Interviewer: The target is an acyl carrier protein from Phyllobacteriaceae: MNAIDNARRIVAEATHTPLDQLPEEAGVDTLESWDSIAHVNIILAVEEASQTQLTPEAIVSIVSVRTIAEILDGKTGSND

The starting nanobody, numbered sequentially along its chain, is: QVQLQESGGGLVQAGGSLRLSCAASGSGYIILDTGWYRQAPGKEREQVAGIFFNGRTNYADSVKGRFTISRDNDTVYLQMNSLKPEDTAVYYCAALGFDYRHSYEAYQYWGQGTQVTVSS

Backbone model:
């Protein structure tokens, strides 16, 4: 499963949004259902999927499917 | 842990304006939702305005059109225009902060309050 698909599944679960409505640009600014509770759940799921404690820079970057995928690909946020 | 510091309160004549500020400090947290609350003598504390993580805002009916909440980085503002004597109260900043480093839980934090007094 590629990083984009994994990121889409994380967002879908936390926001209760069907996968087919989550393109890579879907994010905080396009999803009203991405509220504070969803955001906490997304952060926790991204940490679990990455198997590491995220850096502050990575956590701040969690704003869209694309930026989550960049974390999962190891392109954002070095491991602690 | 999150520390909240309000500023900008004071004495103003009816029809005047004040701008309250709430600065958040601390490490290992993300501020999710922030709001302003007020408590007048003999009344219950009430929410005046809120700003959510996603940028949506809400207002008490008594202040709609007169008050504006906004956010710039770690500081949240309440612009209060067309002030009335009934707006006299202690104003509190409150924030929901998520601890992403240790407890992985969200907590409600409160500032100490700032007095706003509107004279007629």
């Amino acid at each position: 499963m590629n990083a984009i698909d994994n990121a889409r599944r994380i967002v879908a679960e936390a926001t209760h949004t069907p996968l087919d409505q989550l393109p890579e640009e879907a994010g905080v600014d396009t999803l009203e259902s991405w509220d504070s509770i969803a955001h906490v759940n997304i952060i926790l799921a991204v940490e679990e999927a990455s198997q590491t404690q995220l850096t502050p820079e990575a956590i701040v970057s969690i704003v869209s499917v694309r930026t989550i995928a960049e974390i999962l690909d190891g392109k954002t946020g070095s491991n602690d | 842990q999150v520390q909240l510091q309000e500023s900008g309160g004071g004495l103003v004549q009816a029809g005047g304006s004040l701008r309250l500020s709430c600065a958040a400090s601390g490490s290992g947290y993300i501020i999710l939702d922030t709001g302003w609350y007020r408590q007048a003598p003999g009344k219950e504390r009430e929410q005046v305005a809120g700003i959510f993580f996603n940028g949506r805002t809400n207002y008490a009916d008594s202040v709609k059109g007169r008050f504006t909440i906004s956010r710039d980085n770690d500081t949240v503002y309440l612009q209060m225009n067309s002030l009335k004597p009934e707006d006299t109260a202690v104003y509190y900043c409150a924030a929901l902060g998520f601890d992403y480093r240790h407890s992985y839980e969200a907590y409600q934090y409160w500032g100490q309050g700032t007095q706003v007094t509107v004279s007629s």

All structures and outcomes here are computed predictions, not measurements.

The first variant changes the binder's Ile30 to Val, Asn54 to Ser, Phe98 to Tyr and Glu105 to Gly. On the target, Ile30 touches Ile59, Asn54 grazes Val28's loop, Phe98 covers Val40, Ile43 and Leu44, and Glu105 holds nothing steadily. Is binding diminished?

Designer: No, predicted binding is greatly enhanced, making this the parent sequence. Tyr98 keeps a hydrophobic footing and adds a hydrogen bond to the target's Glu47, while Val30 meets Pro56, Ile59 and Val60. Either may help, but no change is isolated.

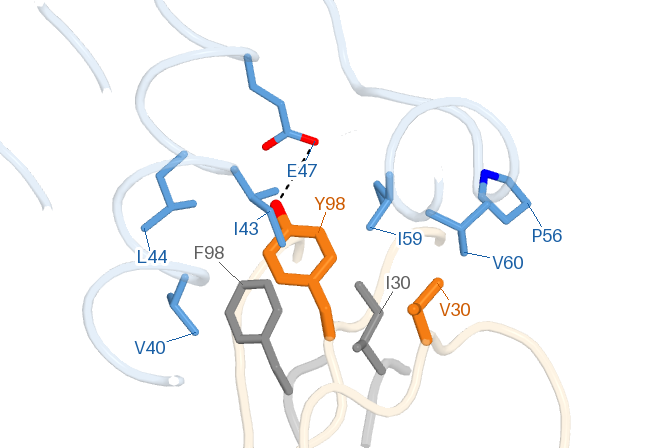
Phe98 to Tyr and Ile30 to Val near the target's Glu47 and Ile59, with old side chains gray, new ones orange and target residues blue. Dashes in these pictures mark polar contacts in a single prediction; a bond that most other predictions lack is treated as absent in the text.

Interviewer: Next come Val30 to Ala, Phe52 to Leu and Leu96 to Arg. Besides Val30's contacts, Phe52 in CDR2 lies against the target's Trp34, Asp35, Ser36 and His39, and Leu96 brushes Ser36 and Val40. What affinity change is expected?

Designer: A large predicted decrease, with no reliable placement on the target. Shrinking two hydrophobic contacts while adding a charge may be too much.

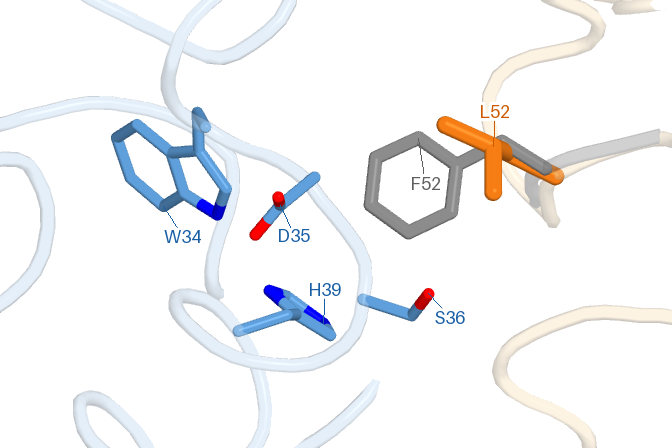
Phe52 to Leu, laid onto the parent's pose, near the target's Trp34 and His39.

Interviewer: Tell me whether Leu96 to Val alone, at that glancing CDR3 contact, affects binding.

Designer: It seems to: predicted binding weakens sharply. Val96 has no lasting target contact, but losing so light a touch hardly explains the drop.

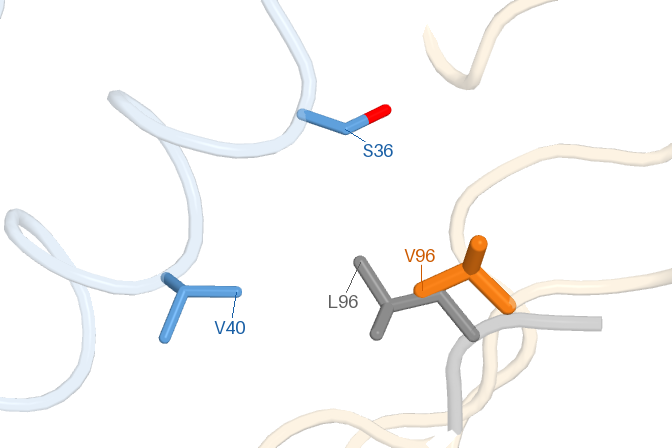
Leu96 to Val near the target's Ser36 and Val40.

Interviewer: Take Asp33 to Gln, Phe53 to Tyr, Tyr100 to Ile and Tyr104 to Gln. On the target, Asp33 hydrogen-bonds to Ser36, Phe53 touches Val28, His39 and Val63, Tyr100 rests on Pro56, and Tyr104 hydrogen-bonds to Gln53. Weaker or stronger?

Designer: Much weaker in the prediction, and the complex is uncertain. With four contacts altered together, I can't single one out.

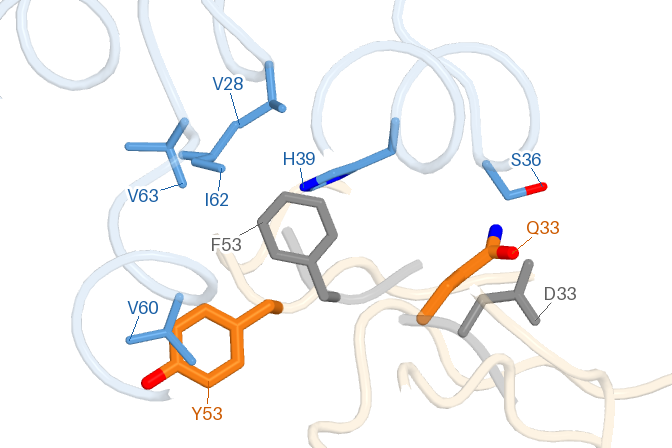
Phe53 to Tyr and Asp33 to Gln near the target's Ser36, His39 and Val63.

Interviewer: Should I expect Phe52 to Gln, replacing the ring along the target's Trp34 to His39, to boost binding?

Designer: No, expect a decline. Gln52 touches only Asp35, and the binder's Arg56 loses its hydrogen bonds to the backbone of the target's Leu31 and Trp34. The broad ring probably steadies its neighbors too.

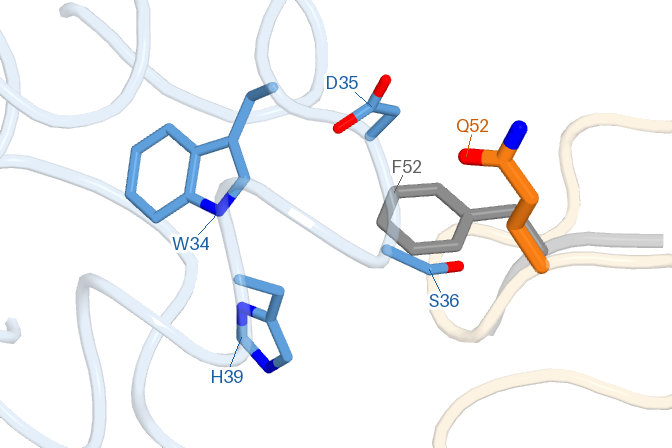
Phe52 to Gln near the target's Trp34, Asp35, Ser36 and His39.

Interviewer: Now Leu96 to Val, Tyr98 to Thr and Tyr100 to Phe. On the target, Leu96 skims Ser36 and Val40, Tyr98 contacts Ile43, Leu44, Ile59 and Glu47, and Tyr100 meets Pro56. Does this bind less well than the parent sequence?

Designer: No, about as well in the prediction, so the parent stays. Phe100 keeps Pro56 and Val96 reaches Ser36, but Thr98 only grazes Val40. The contacts don't explain this tolerance, though Val96's effect evidently depends on its surroundings.

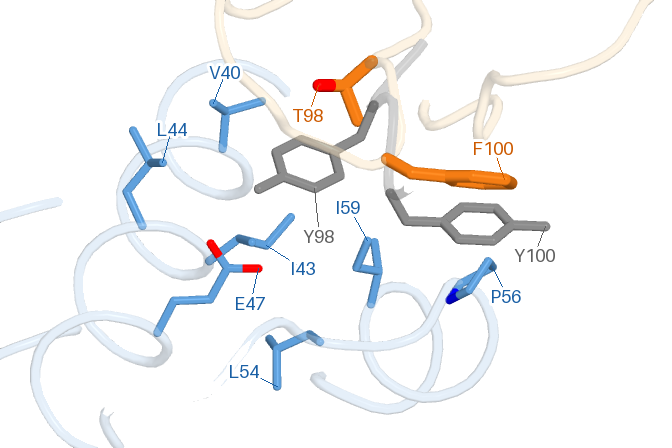
Tyr100 to Phe and Tyr98 to Thr near the target's Ile43, Glu47 and Pro56.

Interviewer: Asp33 in CDR1 hydrogen-bonds to the target's Ser36. Is binding diminished with Asp33 to Glu?

Designer: No, predicted binding is enhanced, and this becomes the parent sequence. Glu33 keeps the bond, and its extra length may let the binder settle differently: Phe53 gains the target's Val60 while leaving Val28, and Tyr100's backbone bonds to the target's Gln53.

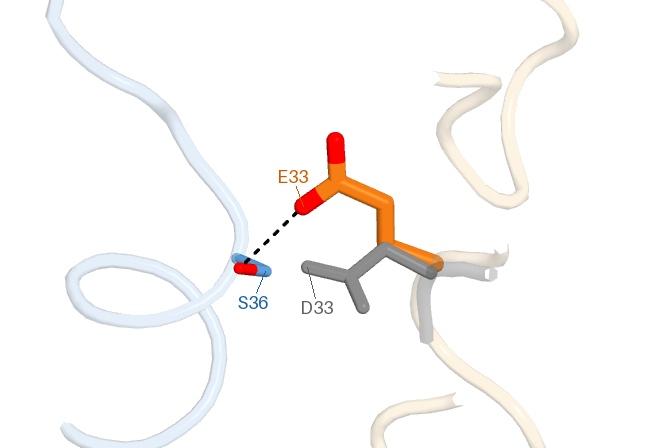
Asp33 to Glu beside the target's Ser36.

Interviewer: Consider Phe52 to Leu, Tyr98 to Trp and Ser103 to Arg. Phe52 spans the target's Val28 and Trp34 region, Tyr98 covers the helix around Ile43, and both Tyr98 and Ser103 hydrogen-bond to Glu47. What is the expected affinity change?

Designer: A steep predicted decrease. Leu52 retains only Ser36, Trp98 keeps the hydrophobic contacts, and Arg103 lies against Gln53. Both bonds to Glu47 vanish, which may compound the loss of the ring at 52.

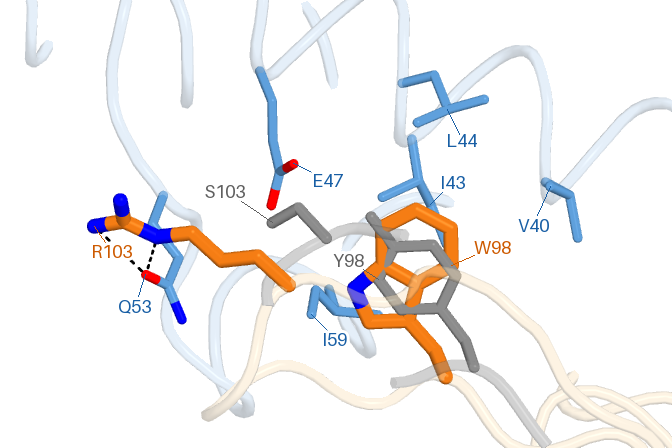
Tyr98 to Trp and Ser103 to Arg near the target's Ile43, Glu47 and Gln53.

Interviewer: Tyr100 sits on the target's Pro56, its backbone bonded to Gln53. Does Tyr100 to Ser affect binding?

Designer: It seems to: modelled binding weakens. Ser100 still touches Pro56, but the backbone bond disappears. A ring probably covers the proline better and helps position CDR3.

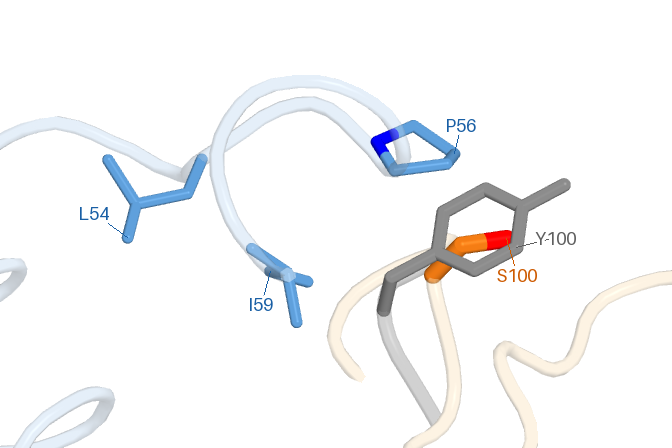
Tyr100 to Ser near the target's Pro56 and Ile59.

Interviewer: Ala106 in CDR3 only brushes the target's Val40. Weaker or stronger with Ala106 to Pro?

Designer: Neither, by prediction, so it isn't kept. Pro106 nestles against Ile37 and Val40, but the binder loses some packing on Ser36 and His39, perhaps cancelling the gain.

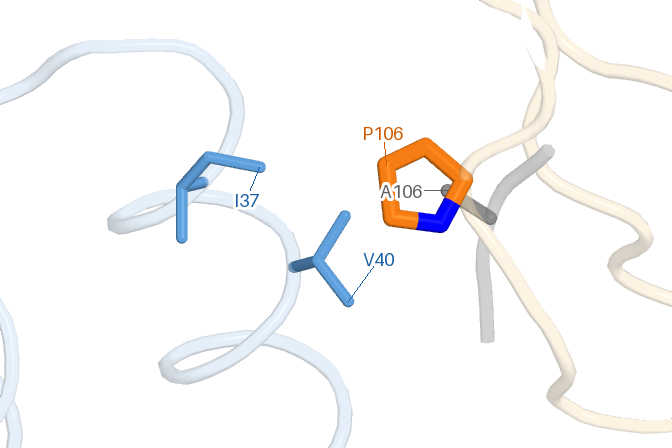
Ala106 to Pro near the target's Ile37 and Val40.

Interviewer: Then Phe53 to Val, Tyr98 to Pro, Tyr100 to Met and Arg101 to Leu. On the target, Phe53 touches His39, Val60 and Val63, Tyr98 the Ile43 patch and Glu47, and Tyr100 Pro56; the backbones of Tyr100 and Arg101 bond to Gln53. Should I expect a boost?

Designer: No, expect a severe decline, with no dependable binding arrangement. Three interface rings go at once, and proline may distort CDR3.

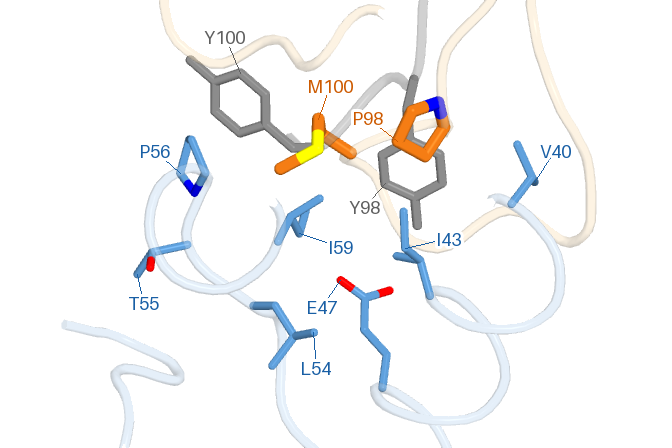
Tyr98 to Pro and Tyr100 to Met near the target's Ile43, Glu47 and Pro56.

Interviewer: Tyr98 touches the target's Val40, Ile43, Leu44 and Ile59 and bonds to Glu47. Does Tyr98 to Leu bind less well than the parent sequence?

Designer: Yes, less well in the prediction. Leu98 keeps only Val40 and Ile59. Here it seems a poor substitute, being shorter and lacking a hydroxyl for Glu47.

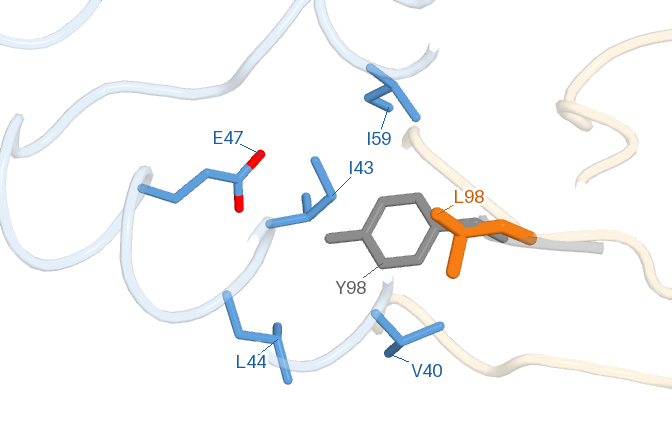
Tyr98 to Leu near the target's Val40, Glu47 and Ile59.

Interviewer: Phe53 in CDR2 rests against the target's His39, Val60 and Val63. Is binding diminished with Phe53 to His?

Designer: Yes, predicted binding is greatly diminished. His53 gains a hydrogen bond to His39 and keeps Val60, but loses Val63. The valines likely favor a nonpolar ring, and the new bond apparently doesn't compensate.

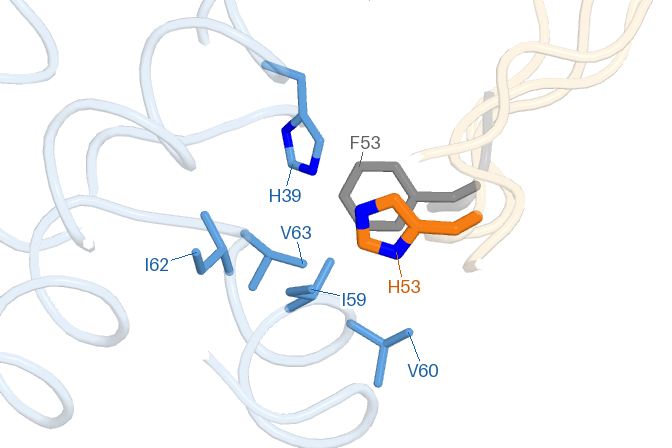
Phe53 to His near the target's His39, Val60 and Val63.

Interviewer: Next are Phe52 to Ser, Tyr98 to Val, Tyr100 to Asp and Gly105 to Lys. The rings cover the target's Trp34, Ile43 and Pro56 regions respectively, and Gly105 skims Val40. What affinity change is expected?

Designer: A large predicted decrease, and the binder's position is unresolved. Removing so much aromatic surface is a plausible cause.

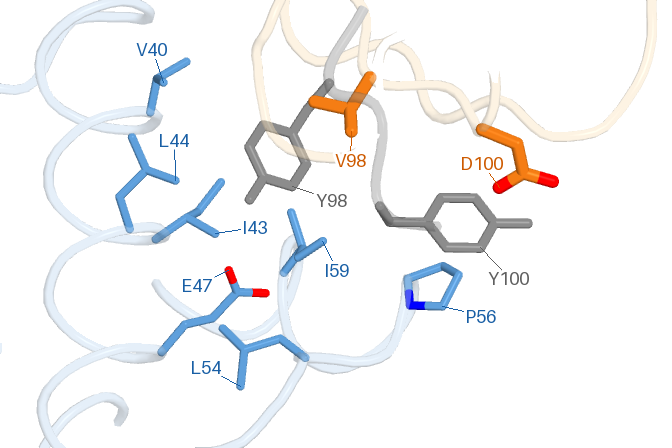
Tyr98 to Val and Tyr100 to Asp, laid onto the parent's pose, near the target's Ile43 and Pro56.

Interviewer: Tell me whether Tyr98 to Lys, between the target's hydrophobic patch and Glu47, affects binding.

Designer: It seems to: computed binding weakens greatly. Lys98 forms a salt bridge with Glu47 but keeps only Ile43 of the patch, and the binder's Ser103 loses its bond to Glu47. A charge may be costly among these nonpolar residues.

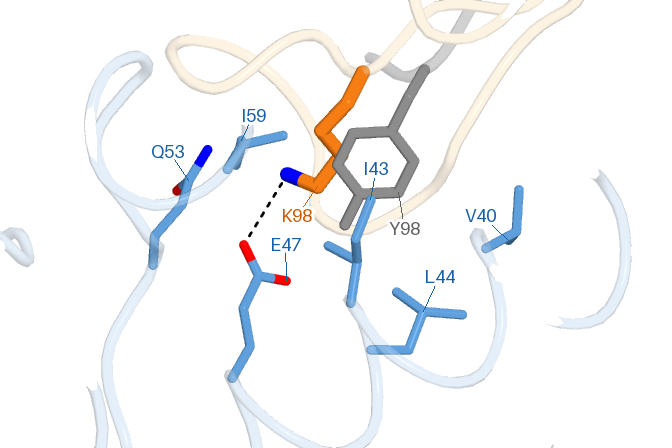
Tyr98 to Lys near the target's Ile43 and Glu47.

Interviewer: Take Glu33 to Asn, Phe52 to His and Arg101 to His. On the target, Glu33 bonds to Ser36, Phe52 lines the Trp34 region, and Arg101's backbone bonds to Gln53. Weaker or stronger?

Designer: Far weaker by prediction, without a trustworthy complex. Disturbing both partners of Ser36 may contribute, though the changes can't be separated.

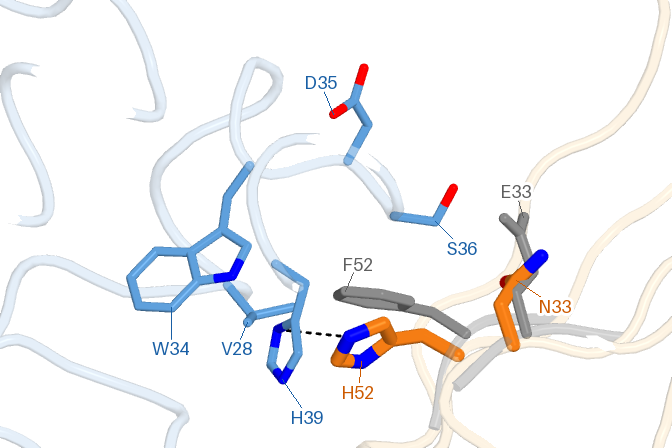
Phe52 to His and Glu33 to Asn near the target's Trp34 and Ser36.

Interviewer: Now Ser103 to Arg, Tyr104 to Glu and Ala106 to Pro. Ser103 bonds to the target's Glu47, Tyr104 has no stable contact, and Ala106 grazes Val40. Should I expect a boost?

Designer: Yes, a boost is predicted, and all three are kept. Arg103 forms a salt bridge with Glu47 and lies along Leu44, Pro106 meets Ser36, Ile37 and Val40, and Glu104 holds no steady contact. The bridge may help because Tyr98 stays in place, but proline alone was neutral and arginine also appeared in a weaker variant, so credit belongs to the combination.

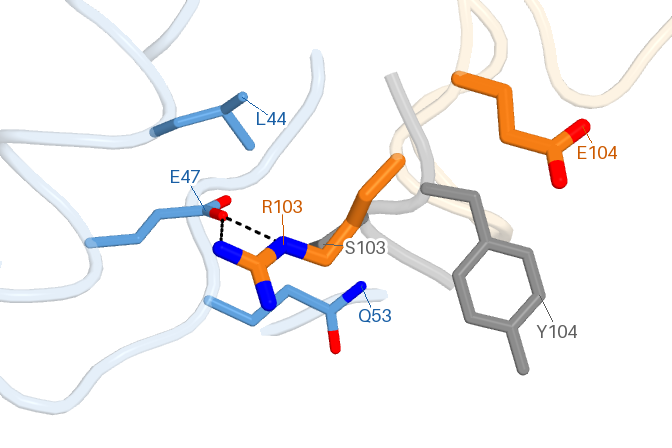
Ser103 to Arg and Tyr104 to Glu near the target's Leu44, Glu47 and Gln53.

Interviewer: Which design is best overall?

Designer: That last one, predicted to bind far better than the start: QVQLQESGGGLVQAGGSLRLSCAASGSGYVILETGWYRQAPGKEREQVAGIFFSGRTNYADSVKGRFTISRDNDTVYLQMNSLKPEDTAVYYCAALGYDYRHREGPYQYWGQGTQVTVSS

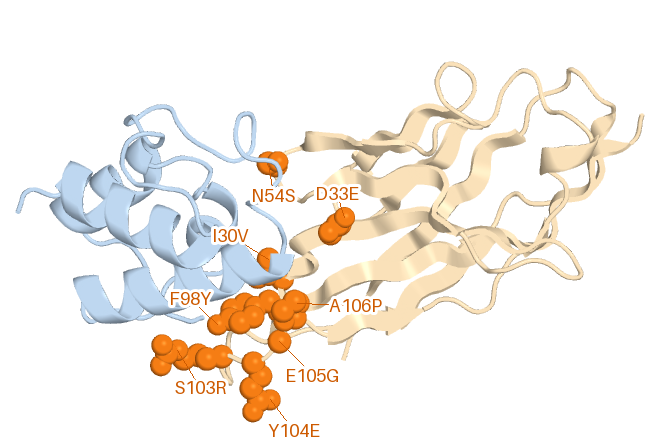
The final complex, with the target pale blue, the binder pale orange and side chains that differ from the start as orange spheres.

Interviewer: What does this target want from a binder?

Designer: The predictions favor aromatic cover with polar bonds at its edges. That means Phe52 along the target's Trp34 to Ser36, Phe53 against His39 and Val60, Tyr98 over Val40, Ile43 and Ile59, and a ring at 100 on Pro56. Around these, they favor Glu33 bonding to the target's Ser36, Arg56 holding the backbone of the Val28 to Trp34 loop, and, in combination, Arg103 pairing with Glu47. Nonpolar Val30 and Pro106 fill the margins, and Leu96 is safest left alone.

They disfavor polar replacements at 52 and 53, leucine or lysine at 98, serine at 100, and stripping several rings at once. A new hydrogen bond or salt bridge appears to be a poor trade when it costs hydrophobic packing.